The target is a UspA domain-containing protein from Bacillota. Its binding site spans a helical stretch, the adjoining loops and a strand rich in aromatic residues.

Target sequence: MNENQSANVLVCVTDQLSCERLIRAGAALAEKYGVPVHVLSVLPEGLVSPQTSKVLQNLYDIASSLGAEMTFYFNSEPALTAAVHARQTGALHLVSGTPGADSNLFIETIKGLMPELPLSVVDADGRLFTFPAVSPAASAAAH

The starting design is a helical minibinder of 65 residues: MKGIKEYLIEEVGLSERDAEMLERYLKKRGMSEEDIEEWLSFFKKLPPEQIKNFLDAVEKWFKSQ

A model of the two together, with the target as the first chain:
Amino acid sequence: MNENQSANVLVCVTDQLSCERLIRAGAALAEKYGVPVHVLSVLPEGLVSPQTSKVLQNLYDIASSLGAEMTFYFNSEPALTAAVHARQTGALHLVSGTPGADSNLFIETIKGLMPELPLSVVDADGRLFTFPAVSPAASAAAH
Amino acid sequence: MKGIKEYLIEEVGLSERDAEMLERYLKKRGMSEEDIEEWLSFFKKLPPEQIKNFLDAVEKWFKSQ
Repeated sequence: MNENQSANVLVCVTDQLSCERLIRAGAALAEKYGVPVHVLSVLPEGLVSPQTSKVLQNLYDIASSLGAEMTFYFNSEPALTAAVHARQTGALHLVSGTPGADSNLFIETIKGLMPELPLSVVDADGRLFTFPAVSPAASAAAH
Repeated sequence: MKGIKEYLIEEVGLSERDAEMLERYLKKRGMSEEDIEEWLSFFKKLPPEQIKNFLDAVEKWFKSQ
């Protein structure tokens, strides 16, 4: 019973205003599961832009308005950090933005680290494309 | 009116050690006064435990230079 209280949908965002759409999509998904939404931002260590802090404040305010917990990390290991956070908080589903050049590495690394965790990618229109969870036995056949 | 360290202690709730380290970081990164003010405003919104992750990154940054 108490384990259900740790479950969540984890939304991974960056310092871009477009990430508001990710938070809202994750919150909608979390509502379907009946669990809270958690928002995670993993940013490079060398962060110095005032635009970054303004965007993070905006995203924090949005997350707060939805009752979501938002956590920030600043390091060069975003996929590893997200995987560890997801495991520590009991995430049932991970939500991320559309792949750009850098996003492909993030998504592929998460799939390798946590193949049993469903992953949805949200496009510019707000549509979700979900990579279903893969059991280790089934994924071995796909390789 | 307050210095960056005093703001971090009084308004953000950091220890003196953490506030001093973060002040040095913000100044060393070549941030303008405007940049620093935006980050201070952000830190004020965060619970102290969430700021800890940023402080960890600051410590690592100092070790890497």

All structures and outcomes here reflect a computed picture of the interface, and none comes from an experiment. Each mutant is made from the baseline, the best design so far, and compared with it. Residues belong to the binder unless marked as the target's.

The first mutant combines E38->L in helix 3 with Q50->M in helix 4. E38 touches target K54 and Q57, and Q50 rests on target T71. The pair is predicted to weaken binding. No reliable pose emerges, so neither mutation can be singled out.

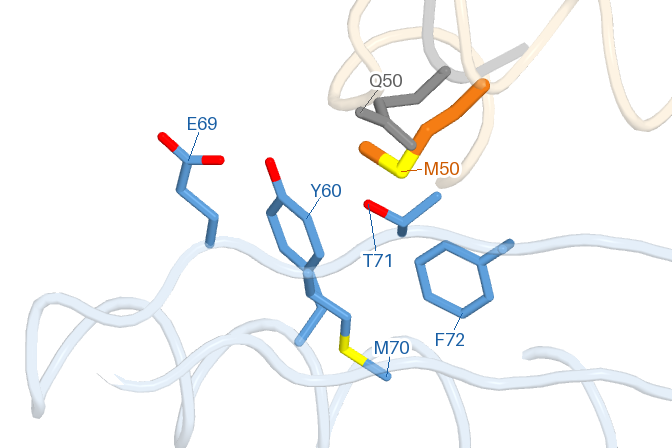
Q50->M near target Y60, T71 and F72, with the old side chain gray, the new one orange and target residues blue. Throughout, dashed lines are the polar contacts of just the one model drawn; the text counts only contacts that most of the models share.

F54->G removes a helix 4 ring that lies against target F74. Predicted affinity falls. The binder has no dependable placement, perhaps because glycine both gives up the aromatic contact and loosens the helix.

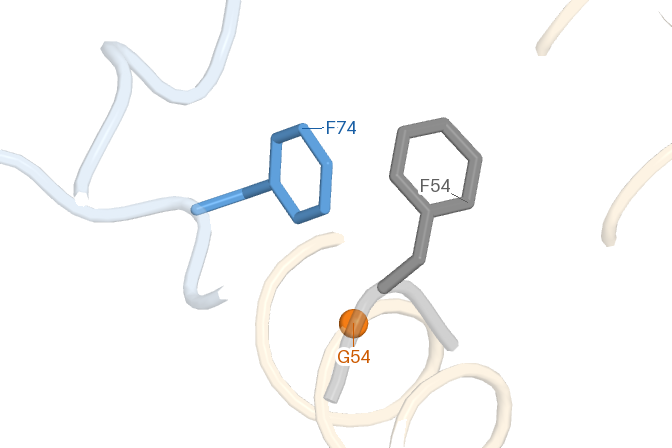
F54->G, laid onto the baseline pose beside target F74.

D35->H and F42->N alter helix 3, where D35 meets target P50 and F42 sits among target L56, Q57 and F72. This mutant is predicted to bind worse. Its pose is uncertain. Asparagine may suit that largely nonpolar patch poorly, though H35 could contribute too.

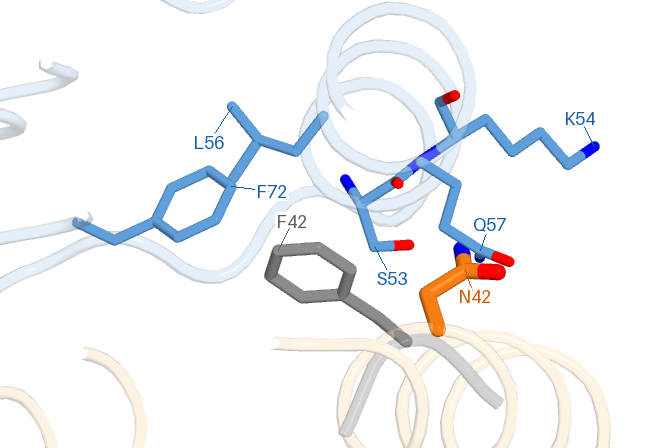
F42->N, laid onto the baseline pose near target L56, Q57 and F72.

M31->F changes a loop residue that leans on target V48. The mutation is predicted to boost binding and enters the baseline. F31 lies against target S49 and P50, W39 gains hydrogen bonds to target P50 and S53, and F42 also reaches target S53. A flat ring suits a proline surface, and this one probably helps seat its neighbors.

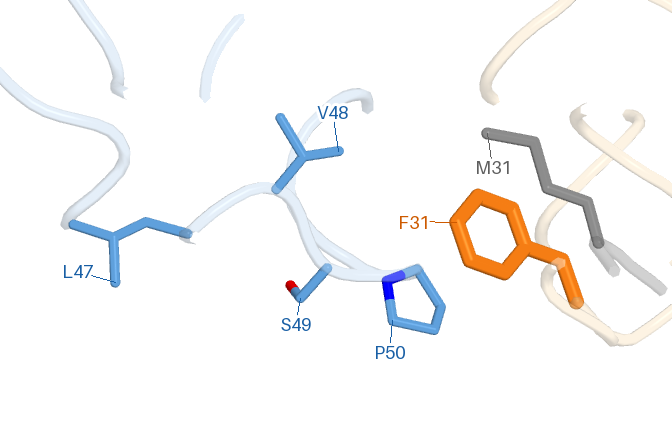
M31->F beside target V48, S49 and P50.

F42->D puts an acid in place of the ring touching target S53, L56, Q57 and F72. Predicted affinity falls steeply. No convincing complex forms, likely because aspartate covers little nonpolar surface and its charge is costly to bury.

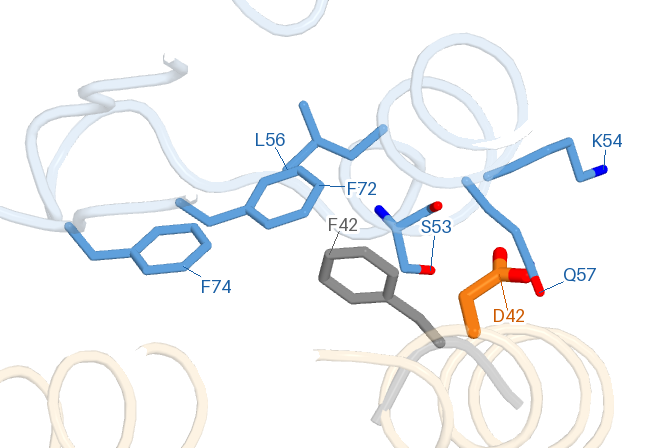
F42->D, superimposed on the baseline pose near target S53, L56, Q57 and F72.

Q50->L and F54->M come together in helix 4. Q50 hydrogen-bonds to the backbone of target M70 and F72 and touches target T71, while F54 contacts target F74. The predicted effect is negative. In a shifted pose, L50 meets target Y60, T71 and F72, and M54 meets target F72 and F74. D35 and E38 gain salt bridges to target K54, but D35 and W39 lose contacts with target P50. The new packing apparently fails to replace the ring and the amide's bonds to the strand.

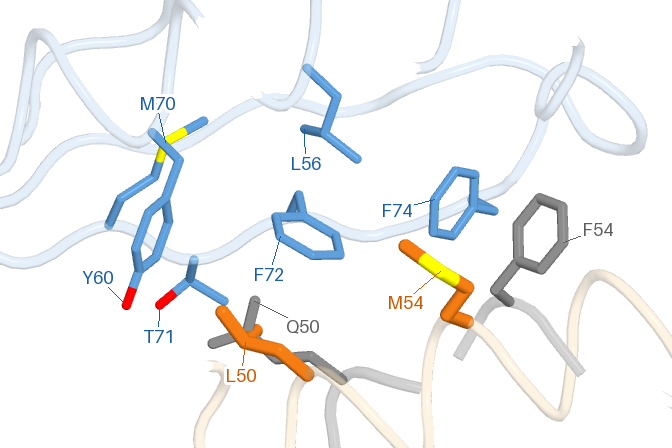
Q50->L and F54->M with target Y60, M70, T71, F72 and F74.

F42->H places a smaller, more polar ring where phenylalanine meets target S53, L56, Q57 and F72. It is predicted to diminish binding greatly. The pose is unresolved, suggesting that this position needs hydrophobic bulk and that aromatic character alone falls short.

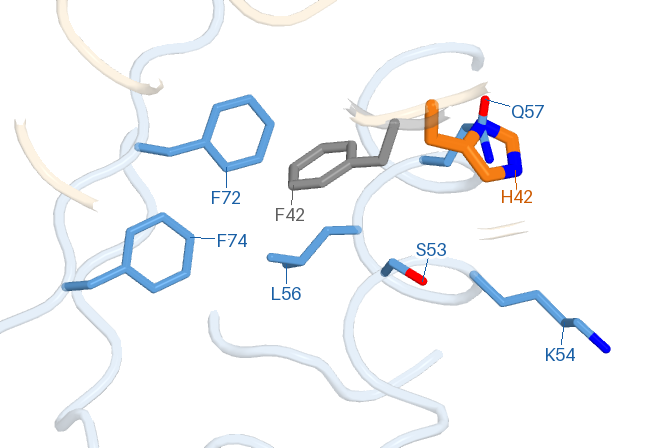
F42->H, overlaid on the baseline pose near target L56, Q57 and F72.

F54->A trims the side chain facing target F74 to a methyl group. The mutant is predicted to bind far worse and has no reliable pose. Since alanine favors helices, lost packing is a likelier cause than backbone flexibility.

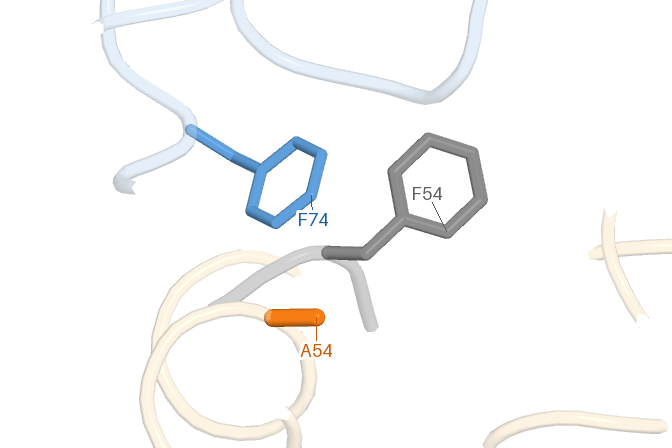
F54->A opposite target F74.

F31->M restores the original loop residue, and E38->D shortens an acid. F31 covers target S49 and P50, whereas E38 only grazes target S53, K54 and Q57. Together they are predicted to weaken binding. D38 forms a salt bridge with target K54 and a backbone hydrogen bond to target Q57, but M31 returns to target V48, and the W39 and F42 contacts that came with F31 disappear. Undoing that earlier gain could be enough to explain the result.

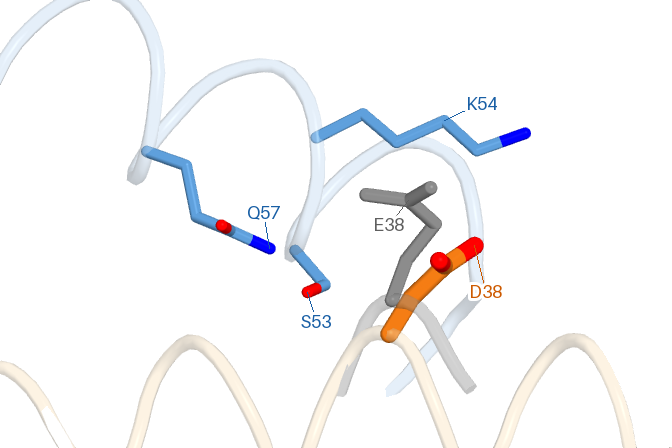
E38->D near target S53, K54 and Q57.

F54->M, now alone, swaps the ring on target F74 for a flexible nonpolar chain. The predicted effect is strongly negative. The binder cannot be placed with confidence, so the ring's shape seems to matter beyond its hydrophobicity. The earlier pairing with Q50->L did less harm, hinting that leucine partly compensates.

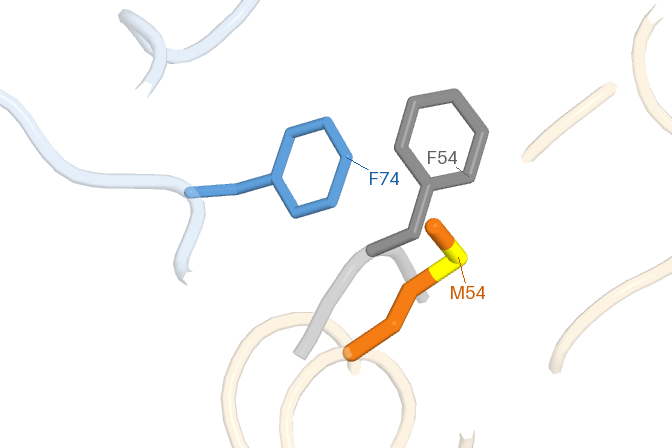
F54->M next to target F74.

Y25->F removes a hydroxyl from a helix 2 residue that just brushes target V48, and F42->K replaces the ring against target S53, L56, Q57 and F72. Predicted affinity falls sharply, with no trustworthy pose. A charge at position 42 is the likelier cause given the other substitutions there, although Y25->F is not tested alone.

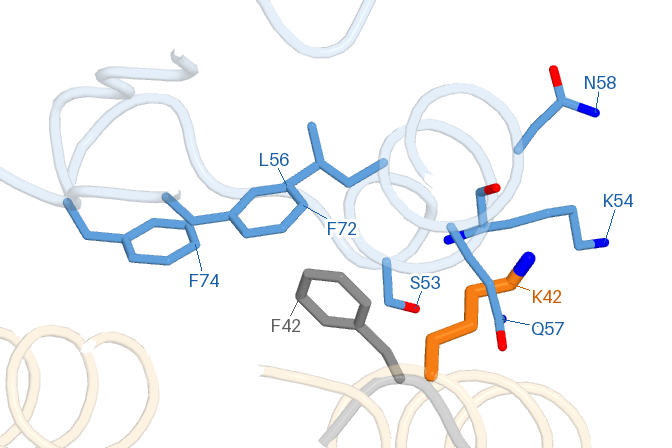
F42->K, laid onto the baseline pose among target S53, L56, Q57 and F72.

R29->Q in helix 2 is paired with K60->R in helix 4. R29 hydrogen-bonds to the backbone of target V48, and K60 has no lasting partner. The pair is predicted to strengthen binding greatly, and both mutations join the baseline. Q29 bonds to the backbone of target G46 and V48, and R60 to that of target F74. Y25 gains contacts with target E45 and V48, while W39 gives up those with target V48 and P50. The added backbone bonds plausibly anchor both helices, but the credit cannot be divided.

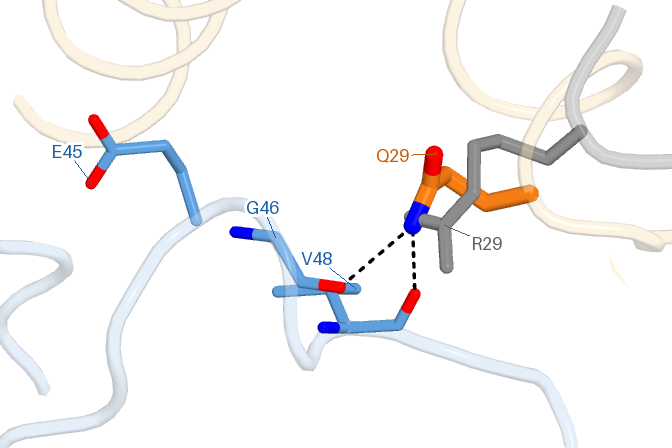
R29->Q with target E45, G46 and V48.

Q50->N shortens the amide that contacts target T71 and F72, while S64->K adds a charge at a helix 4 position with no stable contact. This mutant is predicted to bind much worse. N50 keeps the strand contacts and adds a bond to the backbone of target M70. K64 forms a salt bridge with target E45, but Y25 loses its hold on target E45 and V48. The lysine may be competing with Y25.

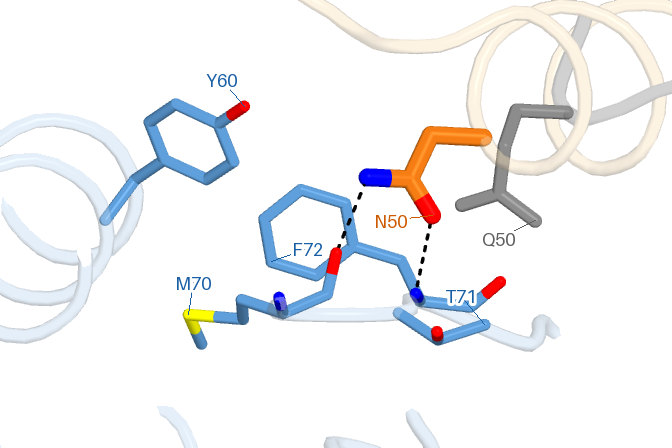
Q50->N alongside target M70, T71 and F72.

D35->E lengthens the acid paired with target K54, and S64->K again changes the unengaged serine. The combination is predicted to diminish binding markedly. E35 rests on target P50 instead of forming its salt bridge, and K64 pairs with target E45. Y25 again loses its contacts, and Q29 its bond to target G46. New charge pairs, including K45 with target D61, seem a poor exchange for these.

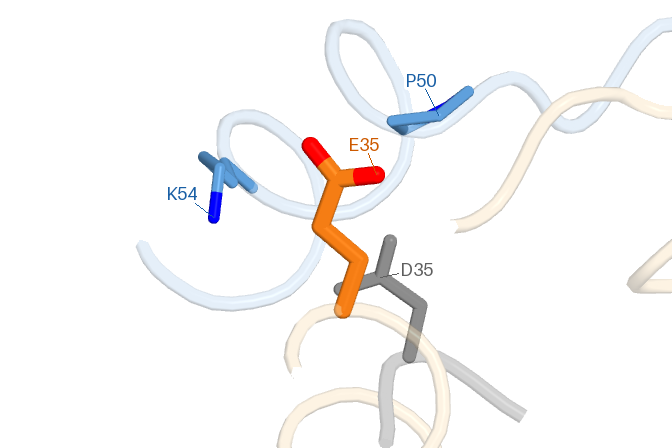
D35->E near target P50 and K54.

D35->E and Q50->N are next combined, changing the partners of target K54 and of target T71 and F72. Predicted affinity falls a long way. N50 holds the strand, but E35 trades its salt bridge for target P50, and W39 and F43 lose touch with target F74. S64->K therefore cannot explain all three related losses, and side-chain length at position 35, 50 or both probably matters.

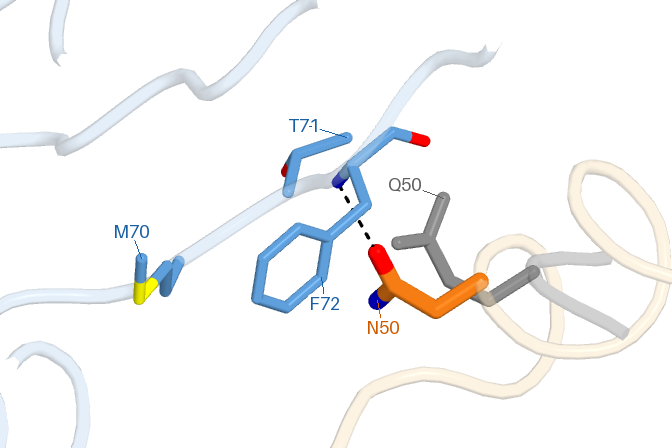
Q50->N facing target M70, T71 and F72.

Y25->W enlarges the residue that bonds to the backbone of target E45 and touches target V48, while E38->L removes an acid now paired with target K54. The mutant is predicted to bind far worse. No clear pose remains. Losing the hydroxyl, adding bulk or breaking the salt bridge could each be responsible.

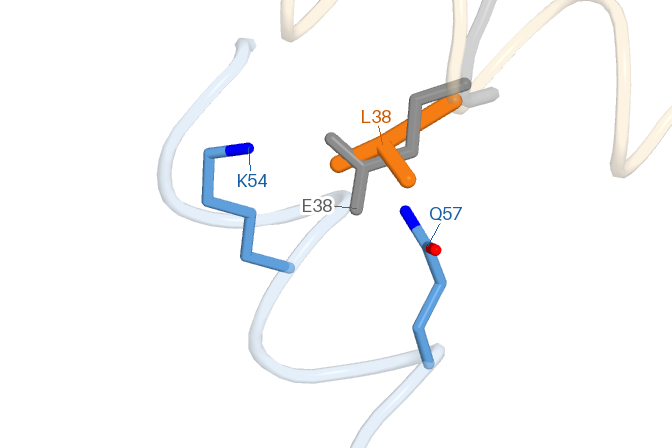
E38->L, superimposed on the baseline pose near target K54 and Q57.

Q29->R and R60->E replace the residues bonded to the target backbone at G46 and V48, and at F74, respectively. The predicted effect is heavily negative. R29 keeps the bond to target V48 and forms a salt bridge with target E45, but E60 finds no steady partner and Y25 loses its contacts. Glutamate cannot donate arginine's hydrogen bond and may be repelled by target E45, though its share of the loss is unknown.

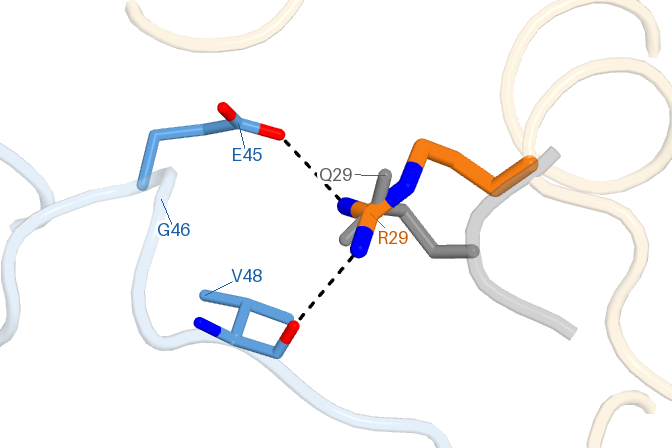
Q29->R beside target E45, G46 and V48.

E20->D in helix 2 and K52->F in helix 4 change residues that make no persistent contact with the target. They are predicted to boost binding, and both are kept. Neither new residue engages the target steadily, so the contacts do not explain the gain.

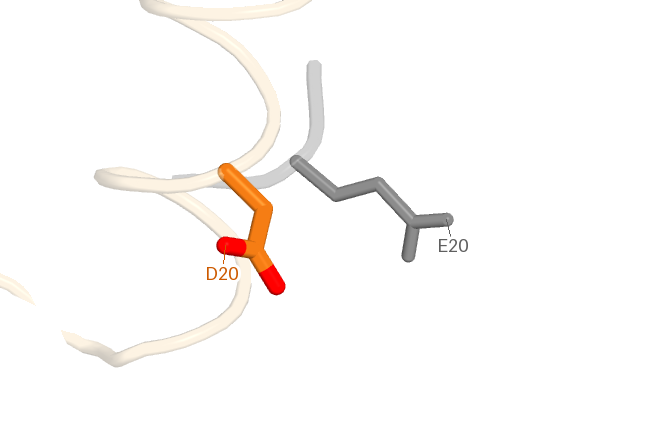
E20->D, with no target residue close enough to be drawn.

The best design overall carries E20->D, R29->Q, M31->F, K52->F and K60->R. It has a confidently modelled interface and is predicted to bind far better than the start.

Final sequence: MKGIKEYLIEEVGLSERDADMLERYLKKQGFSEEDIEEWLSFFKKLPPEQIFNFLDAVERWFKSQ

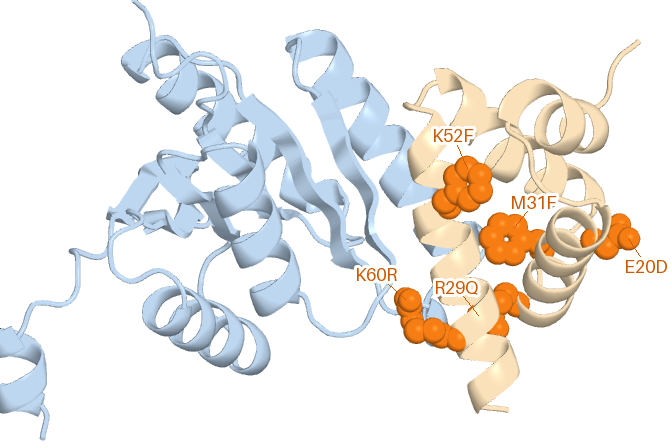
The final complex, with the target pale blue, the binder pale orange and side chains that differ from the start as orange spheres.

Against this target, the predictions favor three phenylalanines: F31 over target V48, S49, P50 and S53; F42 against target Q57, Y60 and F72; and F54 on target V48 and F74. These have the clearest support, because single mutations test each position.

Around them, the predictions favor polar side chains that reach the target's backbone: Y25 to target E45, Q29 to target G46 and V48, Q50 and the unvaried N53 to target F72, and R60 to target F74. R60 also pairs with target E45 in the final design, while the acids D35 and E38 pair with target K54. These preferences rest on double mutants and are less certain.

The predictions argue against polar or charged residues at 42 and small or flexible ones at 54. More tentatively, they disfavor an acid at 60, changes of length at 35, 38 or 50, and new salt bridges to target E45 from 29 or 64 that come at the expense of Y25's contacts.